# A nanobody against a Brassica leucine-rich repeat protein, substitution by substitution

The target is the leucine-rich repeat-containing N-terminal plant-type domain-containing protein from Brassica.

Target sequence: MSYNDFERGVPPEISNCSNLEYLFIIKYNLIGNIPSSLGMLKKVRRINPSDNLLSGNIPDELGNCNSLETFTSGQNQLQGKIPPALGKLKKIQWLELFVNKLSSEILISVWQIQSLTLIIVYNNTLTGEQPVEVTELKHLERLMMFDNRFHGEIPMGLGVNRSLVAVDLIVNSFTGEIRLNLSHGQS

Starting nanobody, numbered sequentially from its first residue: QVQLQESGGGLVQAGGSLRLSCAASGNTFEINIMGWYRQAPGKERELVASINLAGRTKYADSVKGRFTISRDNAKNTVYLQMNSLKPEDTAVYYCAASQFASFDLVISSESFWDYWGQGTQVTVSS

The two are predicted to dock like this:
């Protein structure tokens, strides 16, 4: 591995750091893809490459990061779908993918991740409907999905979710639009 | 857990300057965004200034040009340099920190700030 390759992107060889718990590489002008080799990091708890120029798809192999608690990759140029393989993550609490070029629908395996407390995906091109399973995420506190292309009706049970502190779904294509600003004050 | 400790408050004459500091301790790798709120007597608490790890800042309109927020990431400390102070700046100033990465969401609501200091009094006499 050369230093020139490292300066252009996230080096795939970071997977050799098998005890790594935290990967924070914010605002380094990194280009290229998130390497699939990151899936080899079995002890990583938090991954945050936000504020870079990362592109391409989020690799399915991140679903193999068994200890992952937060995945934050906001303000990049990531494209494609949120991988359904993330549904394998049993400890993930935060999914922060705001301001990217993500597309397609969020598949049911992601909506069924019971450990999620925070989903922040605003300013993408995500589509699809919100399945009733979103109302069953009993630990979900924040759901920020504004400025996307979601459509369909908002599941009515969402308003009774006791854990929700903040919901923002505006600037989408929902039918029968209902504005849900569920704030319980400051904690 | 994270603990925030403010310092630098006090009494100053109008036109004067103060520099507030806030040191974070504990699990400081959790901190993404830091900022300052203030609460004047009889008023709601308001965001004064905020700064993220990348150095992006936001100021309340009432303090633009007079206050400067800065941050030493190695020391996990945020500073508020307050110049040209006015009696209207009299308030309890609170340091706050957030784990969340979305700058725009965090500055939009107090509910996105995870940790708060105990506050330090700033009094500006005429």
């Amino acid at each position: 591995m050369s230093y020139n390759d490292f300066e252009r992107g996230v080096p795939p060889e970071i997977s050799n750091c098998s005890n790594l718990e935290y990967l924070f590489i914010i605002k380094y002008n990194l280009i290229g893809n998130i390497p699939s080799s990151l899936g080899m990091l079995k002890k990583v708890r938090r991954i945050n490459p936000s504020d870079n120029l990362l592109s391409g798809n989020i690799p399915d192999e991140l679903g193999n990061c068994n200890s992952l608690e937060t995945f934050t990759s906001g303000q990049n140029q990531l494209q494609g779908k949120i991988p359904p393989a993330l549904g394998k993550l049993k400890k993930i609490q935060w999914l922060e993918l705001f301001v990217n070029k993500l597309s397609s629908e969020i598949l049911i395996s992601v909506w069924q991740i019971q450990s999620l407390t925070l989903i922040i995906v605003y300013n993408n091109t995500l589509t699809g409907e919100q399945p009733v399973e979103v109302t069953e995420l009993k630990h979900l506190e924040r759901l920020m999905m504004f400025d996307n292309r979601f459509h369909g009706e908002i599941p009515m049970g969402l308003g009774v979710n006791r854990s929700l502190v903040a919901v923002d779904l505006i600037v989408n294509s929902f039918t029968g639009e209902i504005r849900l600003n569920l704030s319980h004050g400051q904690s | 857990q994270v603990q925030l400790q403010e310092s630098g408050g006090g009494l100053v004459q109008a036109g004067g300057s103060l520099r507030l500091s806030c040191a974070a301790s504990g699990n400081t790798f959790e901190i993404n965004i830091m900022g300052w709120y203030r609460q004047a007597p009889g008023k709601e608490r308001e965001l004064v200034a905020s700064i993220n790890l990348a150095g992006r800042t936001k100021y309340a309109d009432s303090v633009k040009g007079r206050f400067t927020i800065s941050r030493d990431n190695a020391k996990n400390t945020v500073y508020l340099q307050m110049n040209s102070l006015k009696p209207e700046d009299t308030a309890v100033y609170y340091c706050a920190a957030s784990q969340f990465a979305s700058f725009d969401l965090v500055i939009s609501s107090e509910s996105f700030w995870d940790y708060w200091g105990q506050g330090t009094q700033v009094t500006v006499s005429s």

Every structure below, and every gain, loss or null effect, is a computational estimate and not a laboratory measurement.

## 1. L to W at position 105

What happens when L105, in the nanobody's CDR3, becomes W in the starting design, our first incumbent? Predicted binding is sharply reduced, and the incumbent stays. L105 sits against the target's I120, Y122, M144 and F146, a largely apolar patch. With W105 the model can no longer place the nanobody reliably, so there are no new contacts to read. W is apolar enough for such a patch, so its extra bulk is the likelier problem.

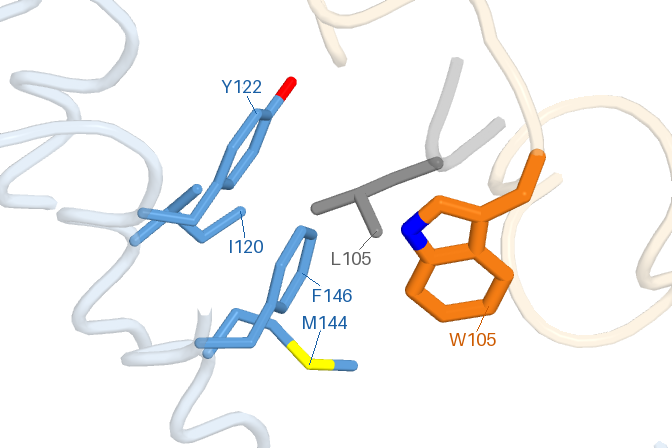
L105W beside target residues I120, Y122, M144 and F146, with the old side chain in gray, the new one in orange and the target in blue. Each close-up shows one of several predicted models, with close polar atoms joined by dashes; the text follows the consensus of the predictions, so the two can differ.

## 2. F to Y at 100, A to H at 101, S to G at 111, F to E at 112

Can four CDR3 positions change together: F to Y at position 100, A to H at 101, S to G at 111 and F to E at 112? The predicted effect is strongly negative, and the starting design remains the incumbent. There, F100 lies on the target's W94, L118 and R142, and F112 also rests on R142. The backbones of A101 and S111 hydrogen-bond to E96 and R142. The mutant has no dependable pose, so none of the four can be singled out. E112 could have attracted R142 by charge, but any such benefit does not rescue the set.

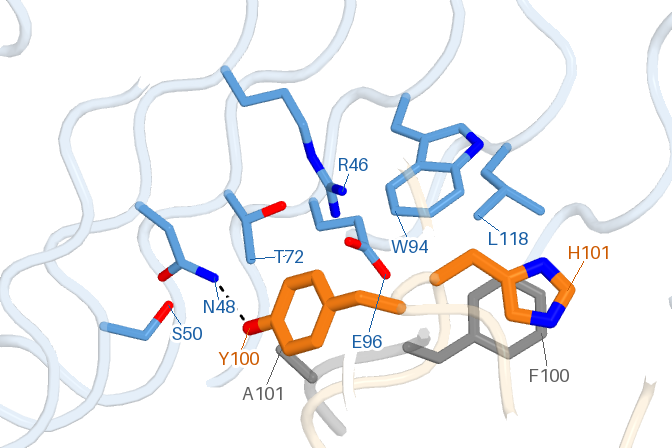
F100Y and A101H near target residues R46, N48, S50, T72, W94, E96 and L118.

## 3. F to S at 29, A to S at 101, D to S at 104, L to Y at 105

What if three positions take S, replacing F29 in CDR1 and A101 and D104 in CDR3, while L105 becomes Y? Predicted binding falls by a large margin, so the incumbent is kept. In it, F29 covers the target's Y22, A101 contacts F98, D104 makes only slight contact with Y122, and L105 fills the apolar patch. The model finds no trustworthy placement for the mutant. Swapping F29 for small, polar S probably gives up apolar contact, but the substitutions came together and the blame cannot be divided.

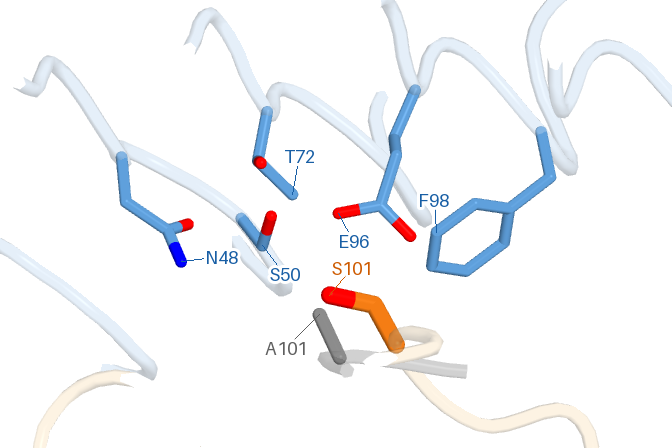
A101S near target residues N48, S50, T72, E96 and F98.

## 4. A to G at position 54

Does A54, in CDR2, need its methyl group, or will G do? Predicted binding is essentially unchanged, and the incumbent keeps its place. A54 touches the target's K27 and hydrogen-bonds to it through its backbone; G54 only grazes K27. The thinner contact carries no visible predicted cost, which suggests that this small side chain contributes little.

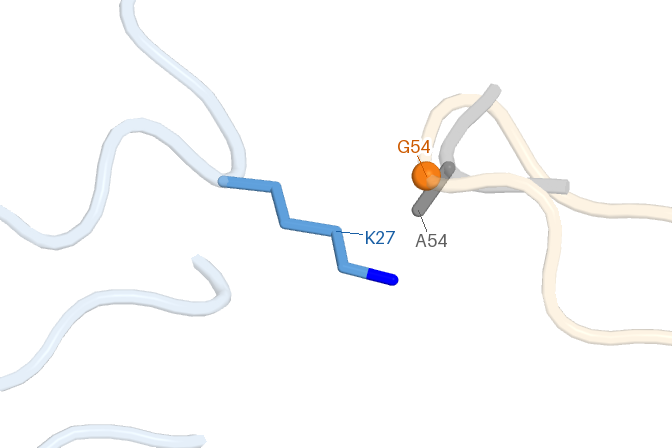
A54G beside target residue K27.

## 5. Q to R at position 99

What does a positive charge do at position 99 in CDR3, where Q becomes R? The predicted effect is about neutral, and the incumbent is retained. Q99 lies against the target's W94. R99 keeps that contact and adds a salt bridge with E141, but it also comes close to the like-charged R142, and the neighboring F100 loses its contact with W94. Attraction and repulsion may roughly cancel here.

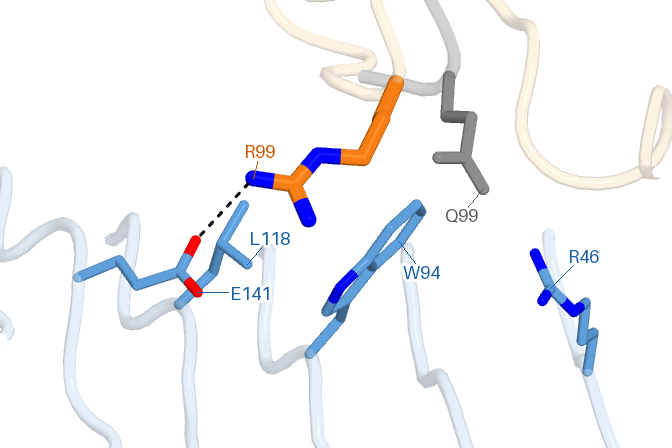
Q99R near target residues R46, W94, L118 and E141.

## 6. F to W at position 112

How does the larger aromatic W fare in place of F at position 112, late in CDR3? Predicted binding is greatly improved, and this mutant becomes the new incumbent. F112 meets only the target's R142. W112 holds that contact and also reaches I120 and M144. Because this is a single substitution, the predicted gain belongs to it, and the likely reason is the broader apolar surface W offers.

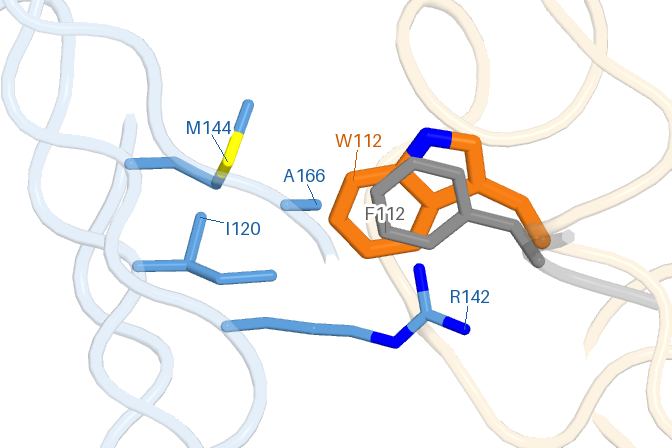
F112W near target residues I120, R142, M144 and A166.

## 7. F to I at 29, A to G at 54, Q to R at 99, S to Y at 109

With W112 in place, what do four substitutions do together: F to I at position 29, A to G at 54, Q to R at 99 and S to Y at 109? The predicted effect is positive, a plain gain, and the incumbent now carries all four. I29 touches the target's F24 as well as Y22. G54 makes less contact than A54 did, R99 stays on W94, and position 109 has no lasting target contact before or after. Elsewhere, N52 gains a hydrogen bond to D51 and R56 settles against K27, while S111 loses its backbone hydrogen bond to R142. The added apolar contact at I29 may help, but the gain belongs to the group.

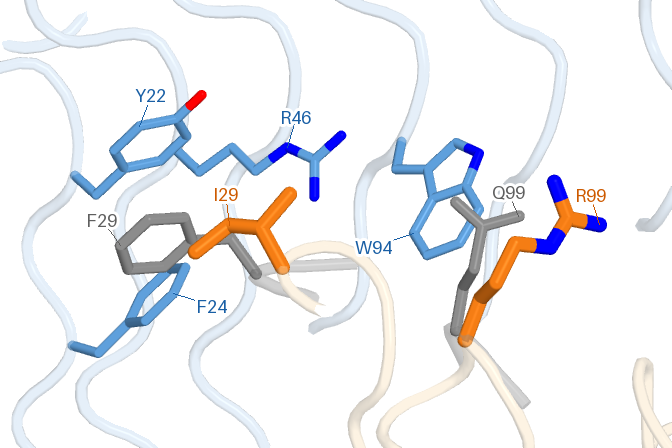
F29I and Q99R near target residues Y22, F24, R46 and W94.

## 8. T to V at 28, D to R at 104, I to L at 107

What follows when T28 becomes V, D104 becomes R and I107 becomes L? Predicted binding is improved again, plainly, and this mutant takes over as the incumbent. Positions 28 and 107 have no steady target contact with either residue. At 104, D hydrogen-bonds to the target's Y122, whereas R lies across Y122 and F146. The longer side chain probably explains that wider reach. I29 also gains a backbone hydrogen bond to R46, though R99 again sits near the like-charged R142. Position 104 shows the clearest direct change, but no single-substitution test confirms its share.

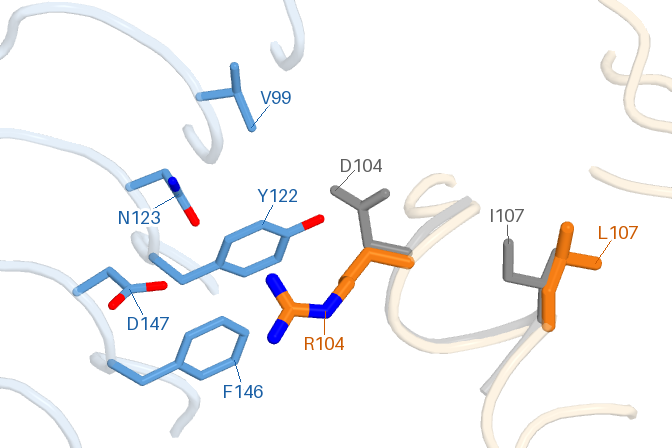
D104R and I107L near target residues V99, Y122, N123, F146 and D147.

## 9. N to Y at position 52

Can N52, in CDR2, give way to the larger, aromatic Y? Predicted binding is reduced severely, and the incumbent stands. N52 hydrogen-bonds to the target's D51; Y52 contacts I26 instead. The backbone hydrogen bond from I29 to R46 disappears too. Y can also form hydrogen bonds, so polarity alone does not explain the drop; its size may be what displaces the original contact.

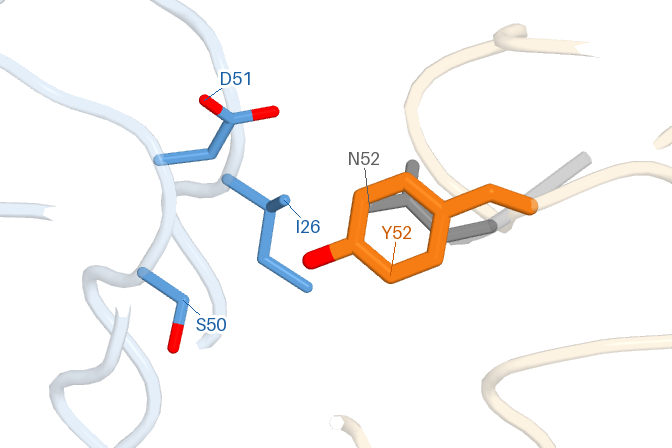
N52Y near target residues I26, S50 and D51.

## 10. L to Y at 53, G to L at 54, S to L at 102

What if L53 becomes Y, G54 becomes L and S102 becomes L? The predicted effect is strongly negative, leaving the incumbent untouched. In that design L53 rests on the target's I26, G54 skims I26 and K27, and S102 touches F98 and Y122 while hydrogen-bonding to Y122. The mutant's pose is too uncertain to interpret. L102 cannot make a side-chain hydrogen bond, a plausible part of the loss, though the three substitutions are not separated.

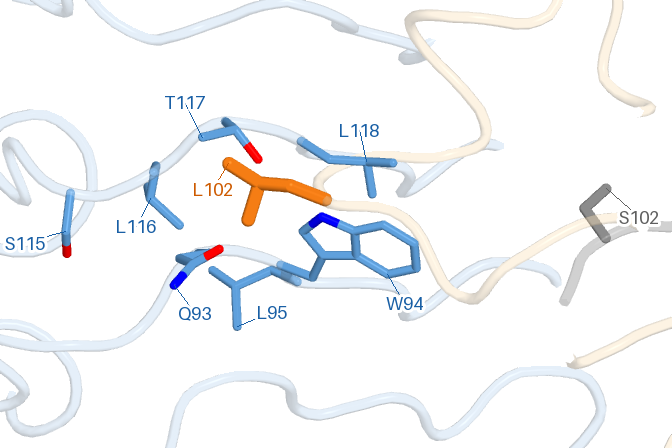
S102L near target residues Q93, W94, L95, S115, L116, T117 and L118.

## 11. G to R at position 54

Would R at position 54 profit from the acidic D51 on the target? Predicted binding is much reduced, and the incumbent remains. R54 does form a salt bridge with D51, along with a hydrogen bond to its backbone and contact with Y28. Yet the whole pose shifts, and L53 loses I26 while R56 loses K27. The new charge pairing seems not to repay that disruption, probably because such a long side chain is hard to fit here.

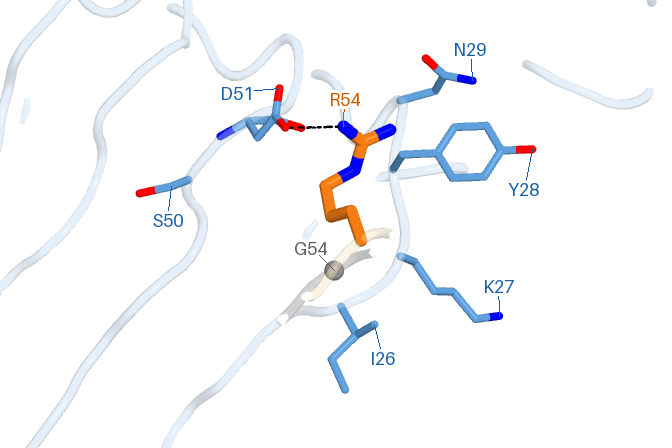
G54R near target residues I26, K27, Y28, N29, S50 and D51.

## 12. I to S at 29, L to K at 105, W to Y at 112

How does the interface respond when I29 becomes S, L105 becomes K and W112 becomes Y? It responds badly: predicted binding drops far below the incumbent, which is kept. All three positions lie against apolar or aromatic target residues: I29 on Y22 and F24, L105 on I120, Y122, M144 and F146, and W112 on I120 and M144 as well as R142. No reliable pose survives. Placing a charged K in the apolar patch is a likely contributor, but not a proven sole cause.

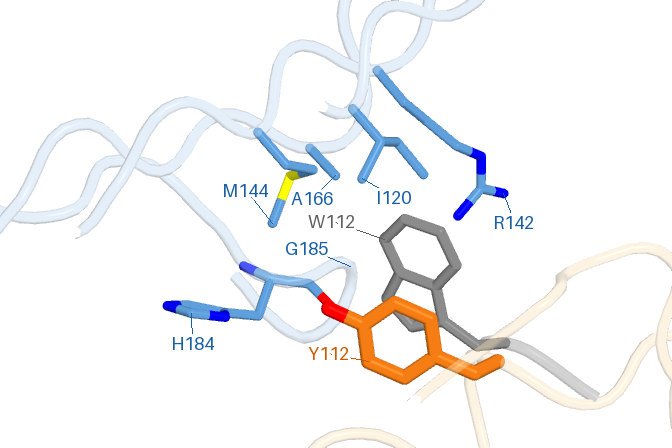
W112Y near target residues I120, R142, M144, A166, H184 and G185.

## 13. G to D at 55, S to L at 102, S to T at 111

Do G to D at position 55, S to L at 102 and S to T at 111 work as a set? The predicted effect is again heavily negative, and the incumbent holds. G55 has only light contact with the target's K27, and S111 only light contact with H184 and Q186, whereas S102 hydrogen-bonds to Y122. The mutant cannot be placed with confidence. Losing the polar group at 102 may matter, but this set does not isolate it.

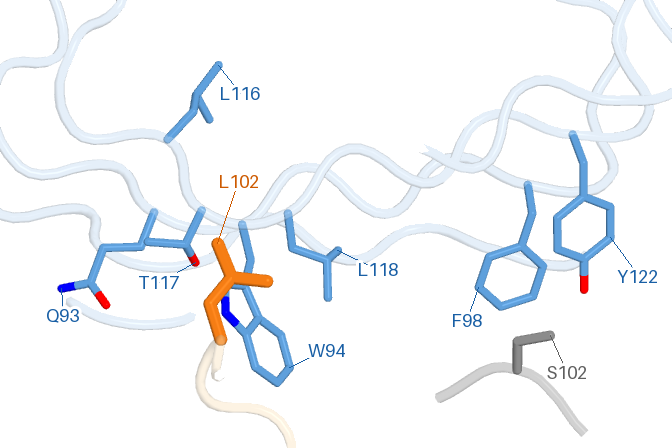
S102L near target residues Q93, W94, F98, L116, T117, L118 and Y122.

## 14. G to A at 54, G to D at 55, F to M at 100, R to K at 104

What about G to A at position 54, G to D at 55, F to M at 100 and R to K at 104? Predicted binding is reduced by a wide margin, so the incumbent survives. There, F100 spans the target's W94, L118 and R142, and R104 covers Y122 and F146. M is still apolar and K still positive, and the mutant yields no firm pose, so the contacts do not explain which substitution does the harm.

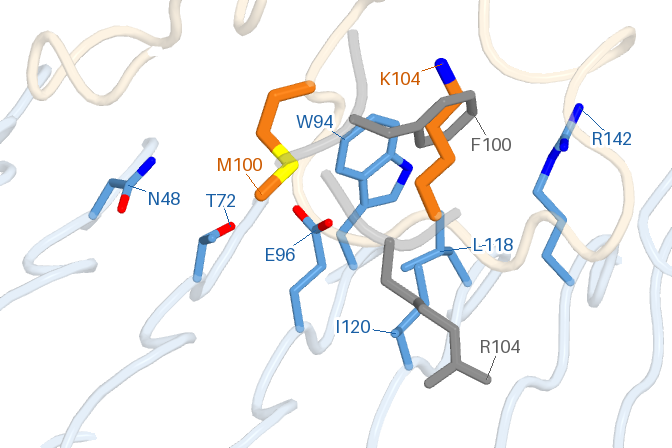
F100M and R104K near target residues N48, T72, W94, E96, L118, I120 and R142.

## 15. N to R at position 52

Might R at position 52 pair with D51 better than N does? Predicted binding is strongly reduced, and the incumbent is unchanged. N52 hydrogen-bonds to the target's D51; for R52 the model offers no settled arrangement. Opposite charge alone evidently does not secure a good prediction. Like Y, R is much larger than N, so limited space is a reasonable inference.

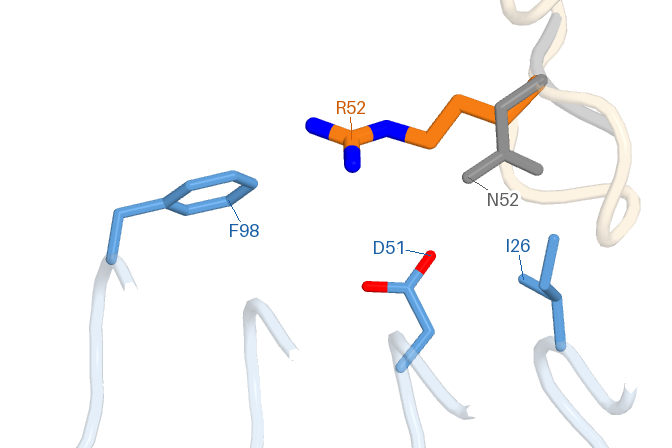
N52R near target residues I26, D51 and F98.

## The best design and what the target wants

The overall best is the mutant from trial 8, predicted to bind far better than the starting design.

Final nanobody: QVQLQESGGGLVQAGGSLRLSCAASGNVIEINIMGWYRQAPGKERELVASINLGGRTKYADSVKGRFTISRDNAKNTVYLQMNSLKPEDTAVYYCAASRFASFRLVLSYESWWDYWGQGTQVTVSS

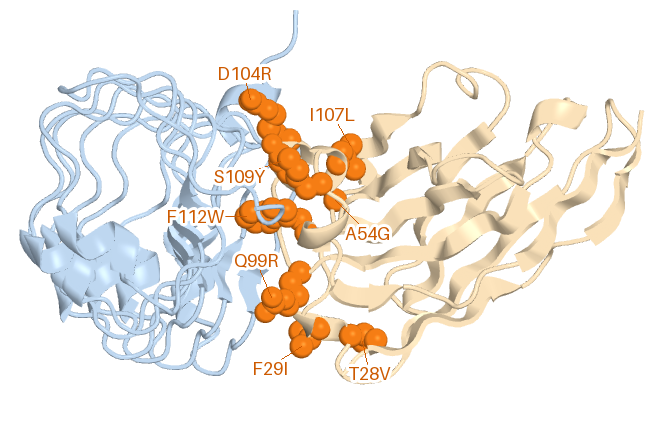
The whole final complex, with the target in pale blue, the nanobody in pale orange and the side chains that differ from the start as orange spheres.

The predictions favor a CDR3 that lays apolar and aromatic side chains along the target's strands. The best-supported choice is W at 112, over I120, R142 and M144: F to W was tested alone. L suits 105, where W fails alone and Y and K fail only in company. F100 and A101 are best left in place, though their replacements were never tested singly. S102 is worth keeping for its hydrogen bond to Y122, with the same caution.

At the edge, the predictions favor N at 52, facing D51; both larger replacements fail alone. Position 54 should stay small, since A and G are predicted to be equivalent in the starting design while R fails. An apolar residue suits 29, and R at 104 looks useful, but both gains arrived in groups. R at 99 is tolerated, not clearly beneficial.

What to avoid is bulk at 52, 54 or 105, and trusting a new charge pair to make up for a disturbed pose.